The target is a type 11 methyltransferase from Actinomycetes.

Target sequence: MTGGQAVTTVHGRCCPTAVYEAGLRSVAGRLWIRHTDGRRESLPVDRWRGGVKPGDAFLLRRCNGPTLDVGCGPGRLAAALTVRGIPALGIDVAPFAVELTRRAGAVALRRDVFGRLPGEGRWAALVLADGNIGIGGDPARLLSRTTELLAPTGRALVELEPPGRPTGAHLIRLEGPDGRVSRAFPWAFVGVEEIAHLAAGAGLRIMEIWRSKGRCFAALGS

Starting nanobody, numbered sequentially along the chain: QVQLQESGGGLVQAGGSLRLSCAASGTIFSDNYVGWYRQAPGKEREFVAAISPSGTTFYADSVKGRFTISRDNAKNTVYLQMNSLKPEDTAVYYCAVSKGFEEEPSGNAYWGQGTQVTVSS

Predicted structure:
Amino acid sequence: MTGGQAVTTVHGRCCPTAVYEAGLRSVAGRLWIRHTDGRRESLPVDRWRGGVKPGDAFLLRRCNGPTLDVGCGPGRLAAALTVRGIPALGIDVAPFAVELTRRAGAVALRRDVFGRLPGEGRWAALVLADGNIGIGGDPARLLSRTTELLAPTGRALVELEPPGRPTGAHLIRLEGPDGRVSRAFPWAFVGVEEIAHLAAGAGLRIMEIWRSKGRCFAALGS
Amino acid sequence: QVQLQESGGGLVQAGGSLRLSCAASGTIFSDNYVGWYRQAPGKEREFVAAISPSGTTFYADSVKGRFTISRDNAKNTVYLQMNSLKPEDTAVYYCAVSKGFEEEPSGNAYWGQGTQVTVSS
């Protein structure tokens, strides 16, 4: 037996997914990032649960075929694509996010982006919106994974941190509406200055960068 | 079968240095998150440092600037260089490997048996 005693690993704090789901379940929809320096940054869970928000339209127009929505949350993008007649799959590790996406009328699976997925090598578009390029705290790894998922002509559509915001990979925690704080987990914040280098390392080029309604995005392709 | 073996622990004076090693069989460290954790007597196990599959590193605030995690892919080994050691660094140090990182890994994490570090003043 190579493992330690598992009982002590859950004392005092819960996993990030549980705190995330608490935010999704709450009526007010409040969730925060806690940074290691003590700063607290509000996350807009209510806007995730709503319909299409400012800036989404230009992102959705670039989804020209079967689209994978990575970290779909409550499913607003996957649902909007579905209504437009574009085949879409939402993936998230949180079971309640998958449930909400299905209730919104979209197809969703409980999946880790780094695990096996349907349609590998055949996706026309892959969406990393709402900071989801940051999954795993390892954006180089995530962009390499996108090349495995995309068809040869496919595009990764990535939301970026606006200019002037701090970037880099960090440990963060989530704080939920009841004041519970998660265990720390890695997350990356990627801006315009970093995306070209990261994309090149994965064999991708920047095809387009655009701003819309105060948000910043890149389309990446091979 | 995943097996992890830590080594390099021992007794050292405050201000001194030690280098811990974690060698693996049955898994590839460069495909996983690998972390160091420590547990002092009567305390909960705490995170020390981790390295991601692409080599991004993370540190607990209490060791940042003093400890360095690194990986040698050819030897399938992860190291923890510990400098400027303090009596509060005294603990059993464990390495762990998992597909995803959490401050306290759960689920499919595999753990070593640990190596004792004792810092005397």

All structures and binding outcomes here come from computer predictions, and none is a lab measurement.

## Mutant 1: D31Y/F101Y

Problem: What do new tyrosines in the binder's CDR1 and CDR3 loops, D31Y/F101Y, do?

Solution: Predicted affinity decreases sharply, so the starting design remains the reference. Position 31 only grazes target Arg141 either way. Phe101 packs against target Leu171, Phe185 and Pro186, whereas Tyr101 keeps only Pro186, and the binder shifts. A hydroxyl may suit this greasy patch poorly, though neither replacement is tested alone.

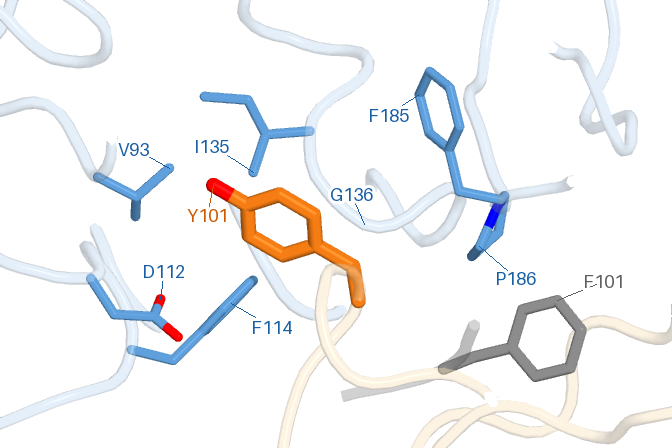
F101Y near target Phe185 and Pro186, with the old side chain gray, the new one orange and target residues blue. Throughout, dashed lines are the polar contacts of just the one model drawn; some don't hold up in repeat predictions, and the text doesn't count them.

## Mutant 2: S52N/T56L/E102W

Problem: How does S52N/T56L/E102W, which enlarges side chains in CDR2 and CDR3, fare?

Solution: It is computed to be highly unfavorable. In the reference, Ser52 hydrogen-bonds to target Asp138, Thr56 brushes the surface nearby, and Glu102 forms a salt bridge with target Arg183. The mutant cannot be placed reliably, so disruption of those polar contacts is only a plausible explanation.

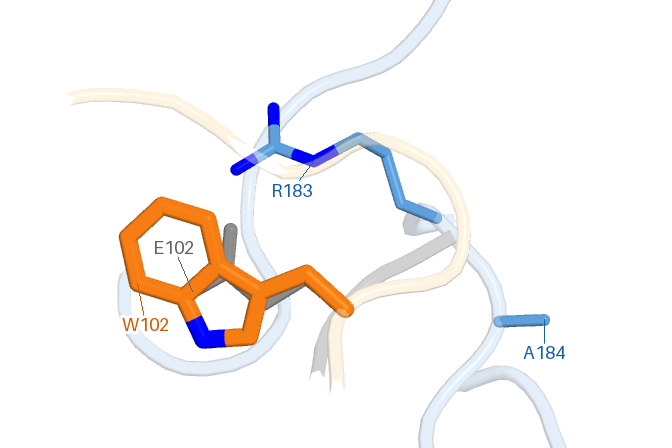
E102W overlaid on the reference pose, beside target Arg183 and Ala184.

## Mutant 3: S52N/F101W

Problem: What if the same asparagine comes with a larger CDR3 ring, in S52N/F101W?

Solution: This is expected to be a much weaker binder, and its docking is uncertain. Asparagine may not reproduce serine's bond to target Asp138, or tryptophan may crowd target Leu171 and Pro186.

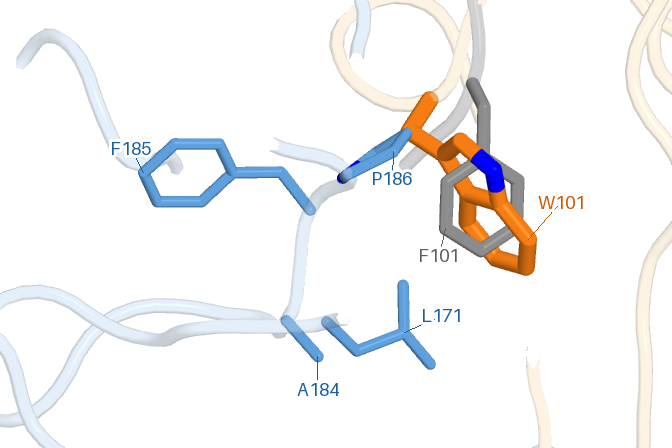
F101W with target Leu171, Phe185 and Pro186.

## Mutant 4: F58S/Y59S/S106N

Problem: What follows when F58S/Y59S/S106N removes two CDR2 rings and alters CDR3?

Solution: The predicted effect is strongly negative, with no dependable binding geometry. Binder Phe58 normally lies against target Gly137, Ala169, His170, Leu171 and Pro186, while Tyr59 only skims that leucine and Ser106 has no lasting contact. Losing the Phe58 ring is therefore the likeliest cause, though it is not isolated.

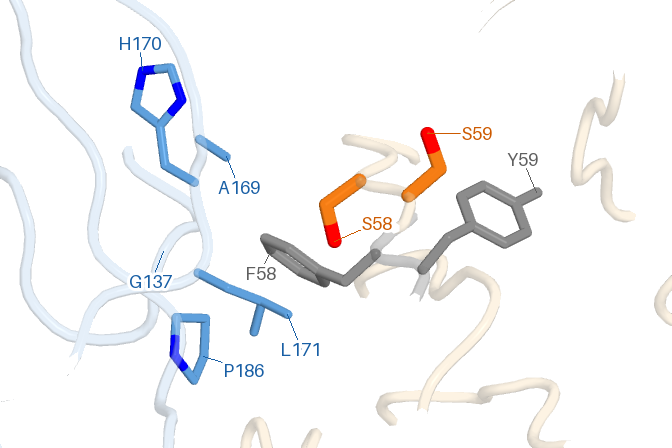
F58S/Y59S with target Ala169, His170, Leu171 and Pro186.

## Mutant 5: I28T/D31S/T56I

Problem: How does I28T/D31S/T56I, spanning CDR1 and CDR2, compare with the reference?

Solution: It is predicted to improve binding and becomes the new reference. Binder Thr28 and Ser31 make no stable contact, but Ile56 rests against target Asp138 and Ala169, which threonine hardly reached. The added nonpolar surface may explain the gain, although the CDR1 replacements could contribute.

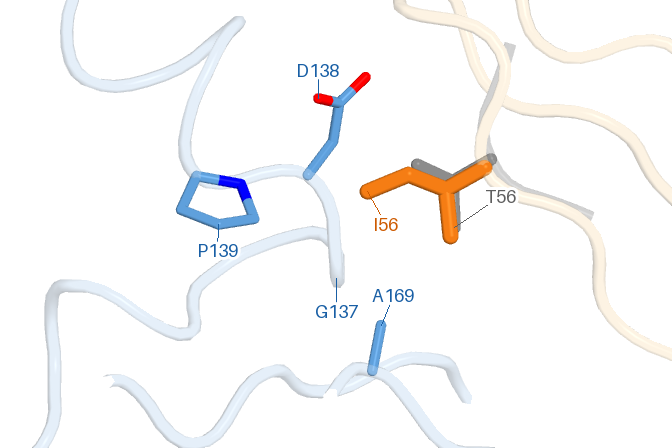
T56I beside target Asp138 and Ala169.

## Mutant 6: I56T/E102L

Problem: What does I56T/E102L do by restoring threonine and removing a CDR3 charge?

Solution: Predicted affinity decreases. Thr56 gives up the packing against target Asp138 and Ala169, uncharged Leu102 loses the salt bridge to target Arg183, and the binder moves. Either loss could matter.

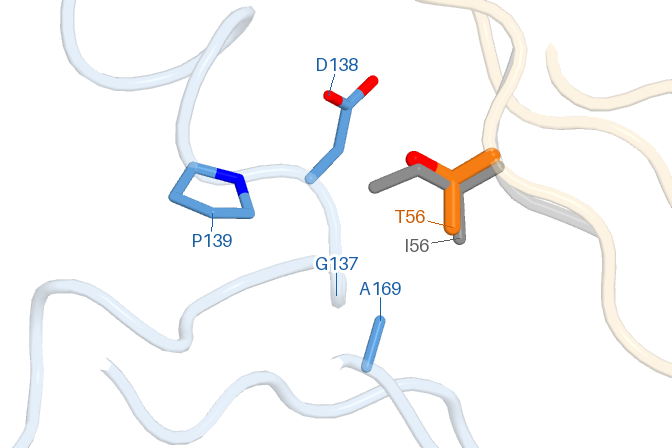
I56T beside target Gly137, Asp138 and Ala169.

## Mutant 7: S54L

Problem: What is the effect of S54L alone, in CDR2?

Solution: It is predicted to impair binding severely, leaving no trustworthy pose. Binder Ser54 hydrogen-bonds to target Asp138 through both backbone and side chain. Leucine lacks the hydroxyl and adds bulk, which probably spoils this arrangement around the carboxylate.

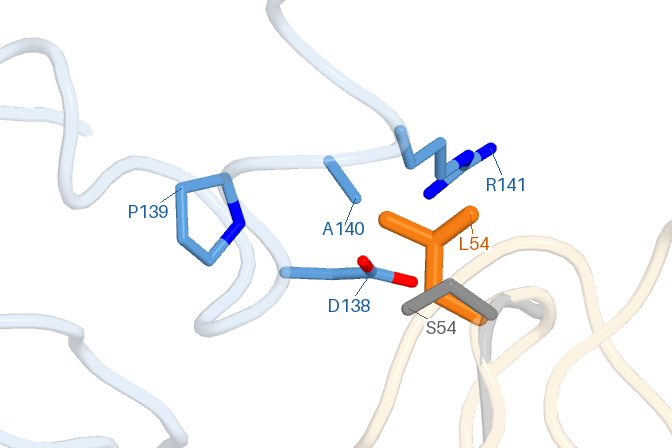
S54L overlaid on the reference pose, near target Asp138 and Arg141.

## Mutant 8: E103D

Problem: Does shortening a CDR3 acid with E103D matter?

Solution: The replacement is computed to be favorable and joins the reference. Asp103 keeps the salt bridge to target Arg173 and the backbone pairing with target Ala184, adding another hydrogen bond to that alanine's backbone. It stops packing against target Arg183, which binder Glu102 now does. The shorter acid seems to fit more neatly while preserving the charge.

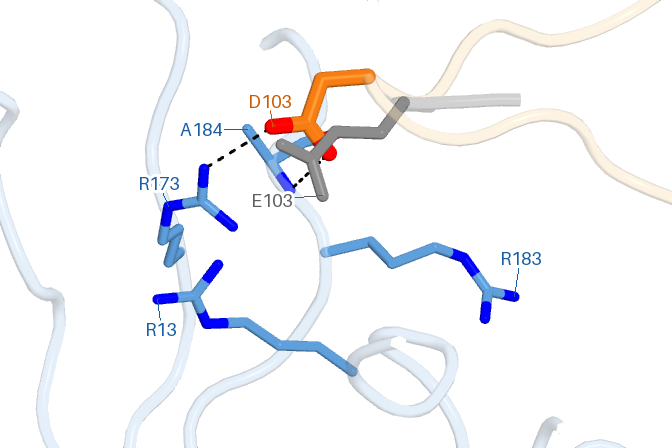
E103D among target Arg173, Arg183 and Ala184.

## Mutant 9: S52V/S54T/E102D

Problem: How do the modest size changes of S52V/S54T/E102D play out?

Solution: Predicted affinity falls steeply, and the binder's placement is unresolved. Valine cannot make Ser52's side-chain bond to target Asp138, threonine adds a methyl next to it, and Asp102 has less reach toward target Arg183. Any of these could be responsible.

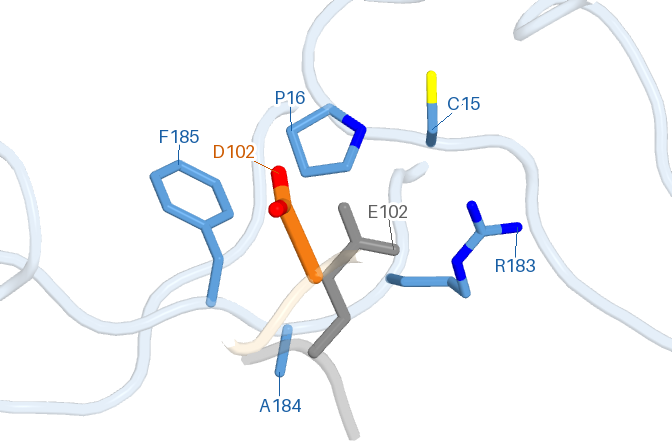
E102D overlaid on the reference pose, near target Pro16 and Arg183.

## Mutant 10: P53H/E104L

Problem: What comes of P53H/E104L, in CDR2 and CDR3?

Solution: A far weaker binder is expected. His53 retains proline's contact with target Arg141 and gains a backbone hydrogen bond to target Asp138, but Leu104 loses glutamate's hold on target Arg13 and Arg183. The binder shifts, and its Glu102 and Asp103 lose their salt bridges, which probably outweighs the new contacts.

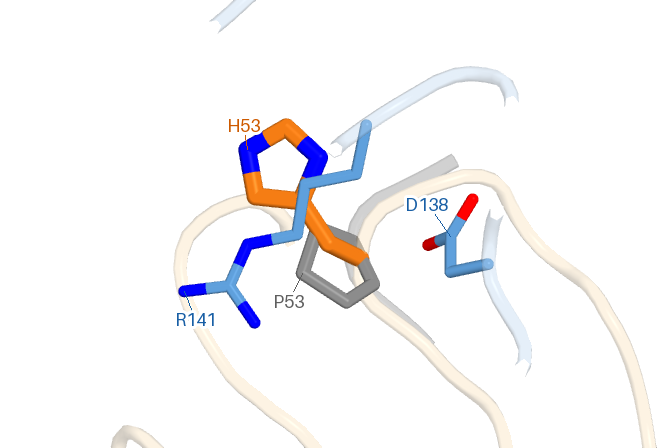
P53H with target Asp138 and Arg141.

## Mutant 11: I56V/G100N

Problem: What happens when I56V/G100N trims one side chain and adds another?

Solution: Predicted affinity increases, and both replacements are carried forward. Val56 still packs against target Asp138 but no longer Ala169, while Asn100 in CDR3 just brushes target Asp112, where glycine had no steady partner. These contacts do not explain the gain.

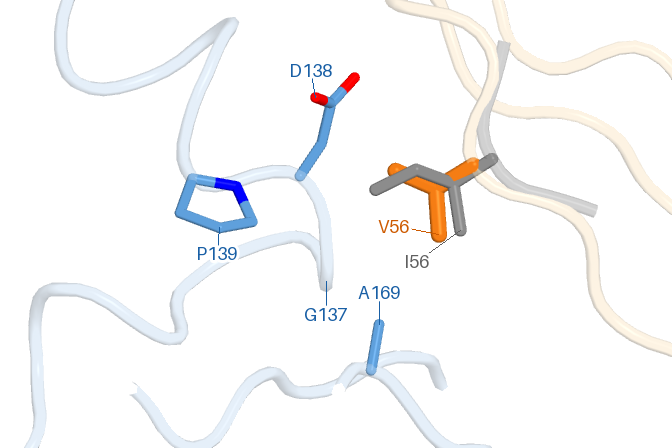
I56V near target Asp138 and Ala169.

## Mutant 12: Y33R/P53A/K99M

Problem: How does Y33R/P53A/K99M, with one replacement per binding loop, perform?

Solution: It is computed to be very unfavorable. Arg33 keeps tyrosine's hydrogen bond to target Gly136 but not its packing against target Pro186. Ala53 still meets target Arg141, while Met99 loses lysine's faint contact there. The binder docks differently, so blame is hard to assign.

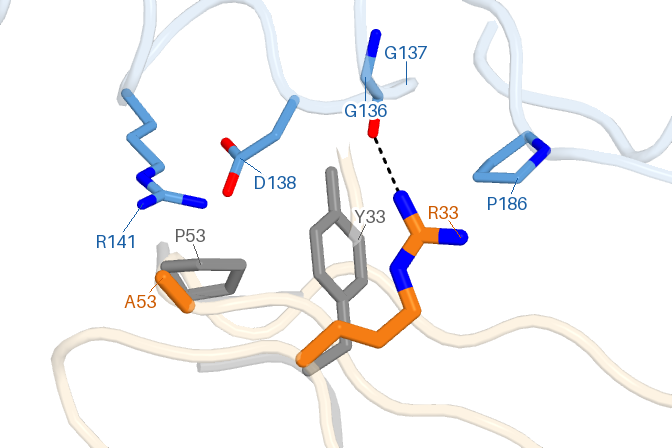
Y33R/P53A with target Gly136, Arg141 and Pro186.

## Mutant 13: Y33T/P53W/E102L

Problem: What about another three-loop combination, Y33T/P53W/E102L?

Solution: The predicted effect is large and negative. Thr33 loses touch with the target, and Leu102 trades the salt bridge with target Arg183 for packing against Phe185. Trp53 stays on target Arg141, but the pose shifts and binder Asp103 parts from target Arg173. New hydrophobic contact apparently cannot repay the polar losses.

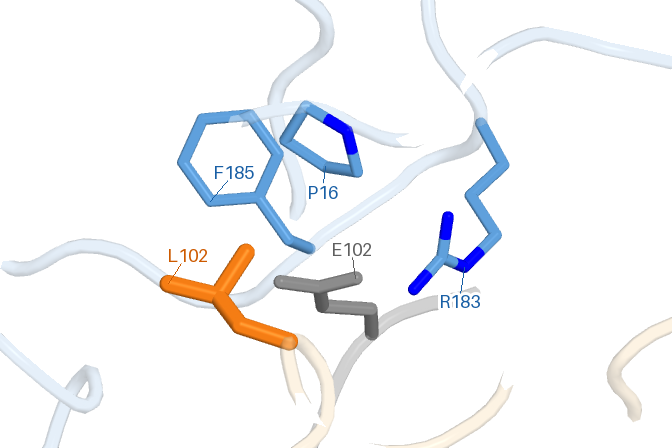
E102L near target Arg183 and Phe185, with the reference binder overlaid on the mutant's pose.

## Mutant 14: S31F/S52D

Problem: What results from swapping two serines for a ring and an acid, S31F/S52D?

Solution: The pair is predicted to impair binding greatly, and no credible complex emerges. Asp52 would put a negative charge beside target Asp138, so repulsion is a reasonable suspect. Phe31 also adds bulk where serine only grazed target Arg141.

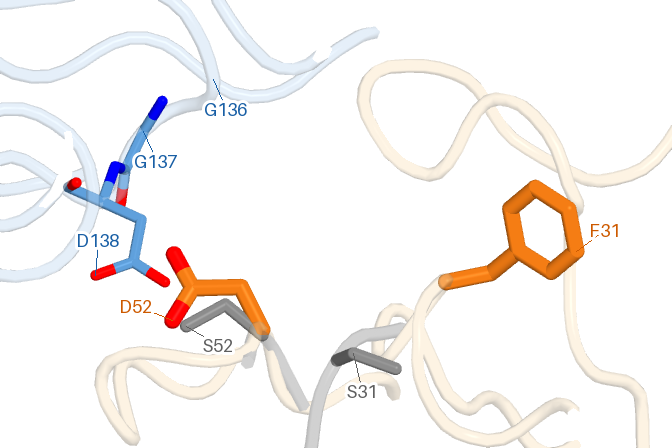
S31F/S52D overlaid on the reference pose, near target Gly136, Gly137 and Asp138.

## Mutant 15: F58Y/N100F

Problem: How do the aromatic replacements F58Y/N100F compare?

Solution: This mutant is expected to be a weaker binder. Tyr58 keeps most of phenylalanine's packing and hydrogen-bonds to the backbone of target Gly137. Phe100 leaves target Asp112 for glancing contact with target Gly3 and Gly4. The contacts offer no clear cause.

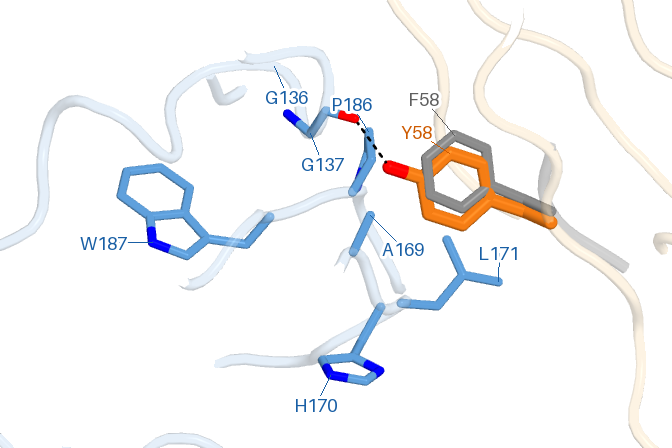
F58Y among target Gly137, Ala169, His170, Leu171 and Pro186.

## Mutant 16: Y33F

Problem: What does removing a CDR1 hydroxyl with Y33F do?

Solution: The predicted effect is negative. Phe33 still lies against target Pro186 but cannot hydrogen-bond to the backbone of target Gly136. Since this is the only replacement, that bond appears to be worth keeping.

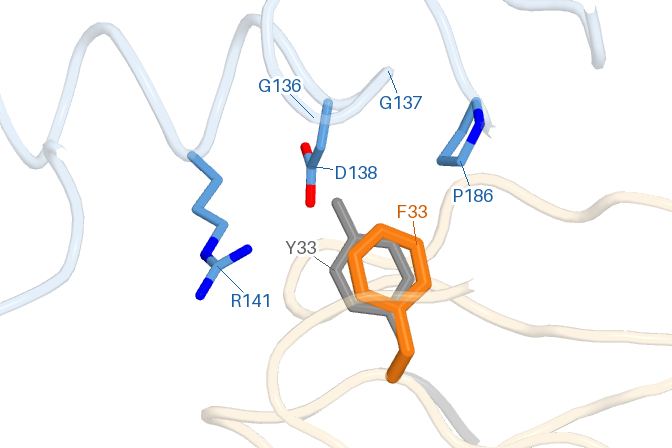
Y33F with target Gly136 and Pro186.

## What the predictions favor

The best design carries I28T/D31S/T56V/G100N/E103D and is expected to be a much stronger binder than the start, with a confidently modelled interface.

Final sequence: QVQLQESGGGLVQAGGSLRLSCAASGTTFSSNYVGWYRQAPGKEREFVAAISPSGVTFYADSVKGRFTISRDNAKNTVYLQMNSLKPEDTAVYYCAVSKNFEDEPSGNAYWGQGTQVTVSS

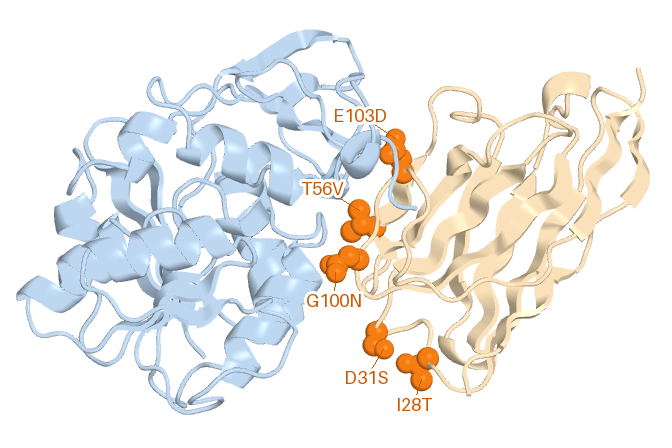
The final complex, with the target pale blue, the binder pale orange and side chains that differ from the start as orange spheres.

Around target Asp138, the predictions favor small hydrogen-bond donors: every mutant replacing binder Ser52 or Ser54 fares far worse, though only S54L is tested alone. Nearby, binder Pro53 meets target Arg141, and a branched nonpolar residue at position 56 features in two improvements.

Target Leu171 and Pro186 form a patch suited to aromatic rings, supplied by binder Phe47, Phe58 and Phe101. Binder Tyr33 contributes both a ring and a hydroxyl for the backbone of target Gly136.

In CDR3, the predictions favor acids. Binder Glu102, Asp103 and Glu104 pair with target Arg183, Arg173 and Arg13 respectively, with aspartate preferred over glutamate at 103.

The computed outcomes argue against adding bulk or charge at the two serines, replacing those acids with hydrophobic residues, or altering the rings at 33, 58 and 101.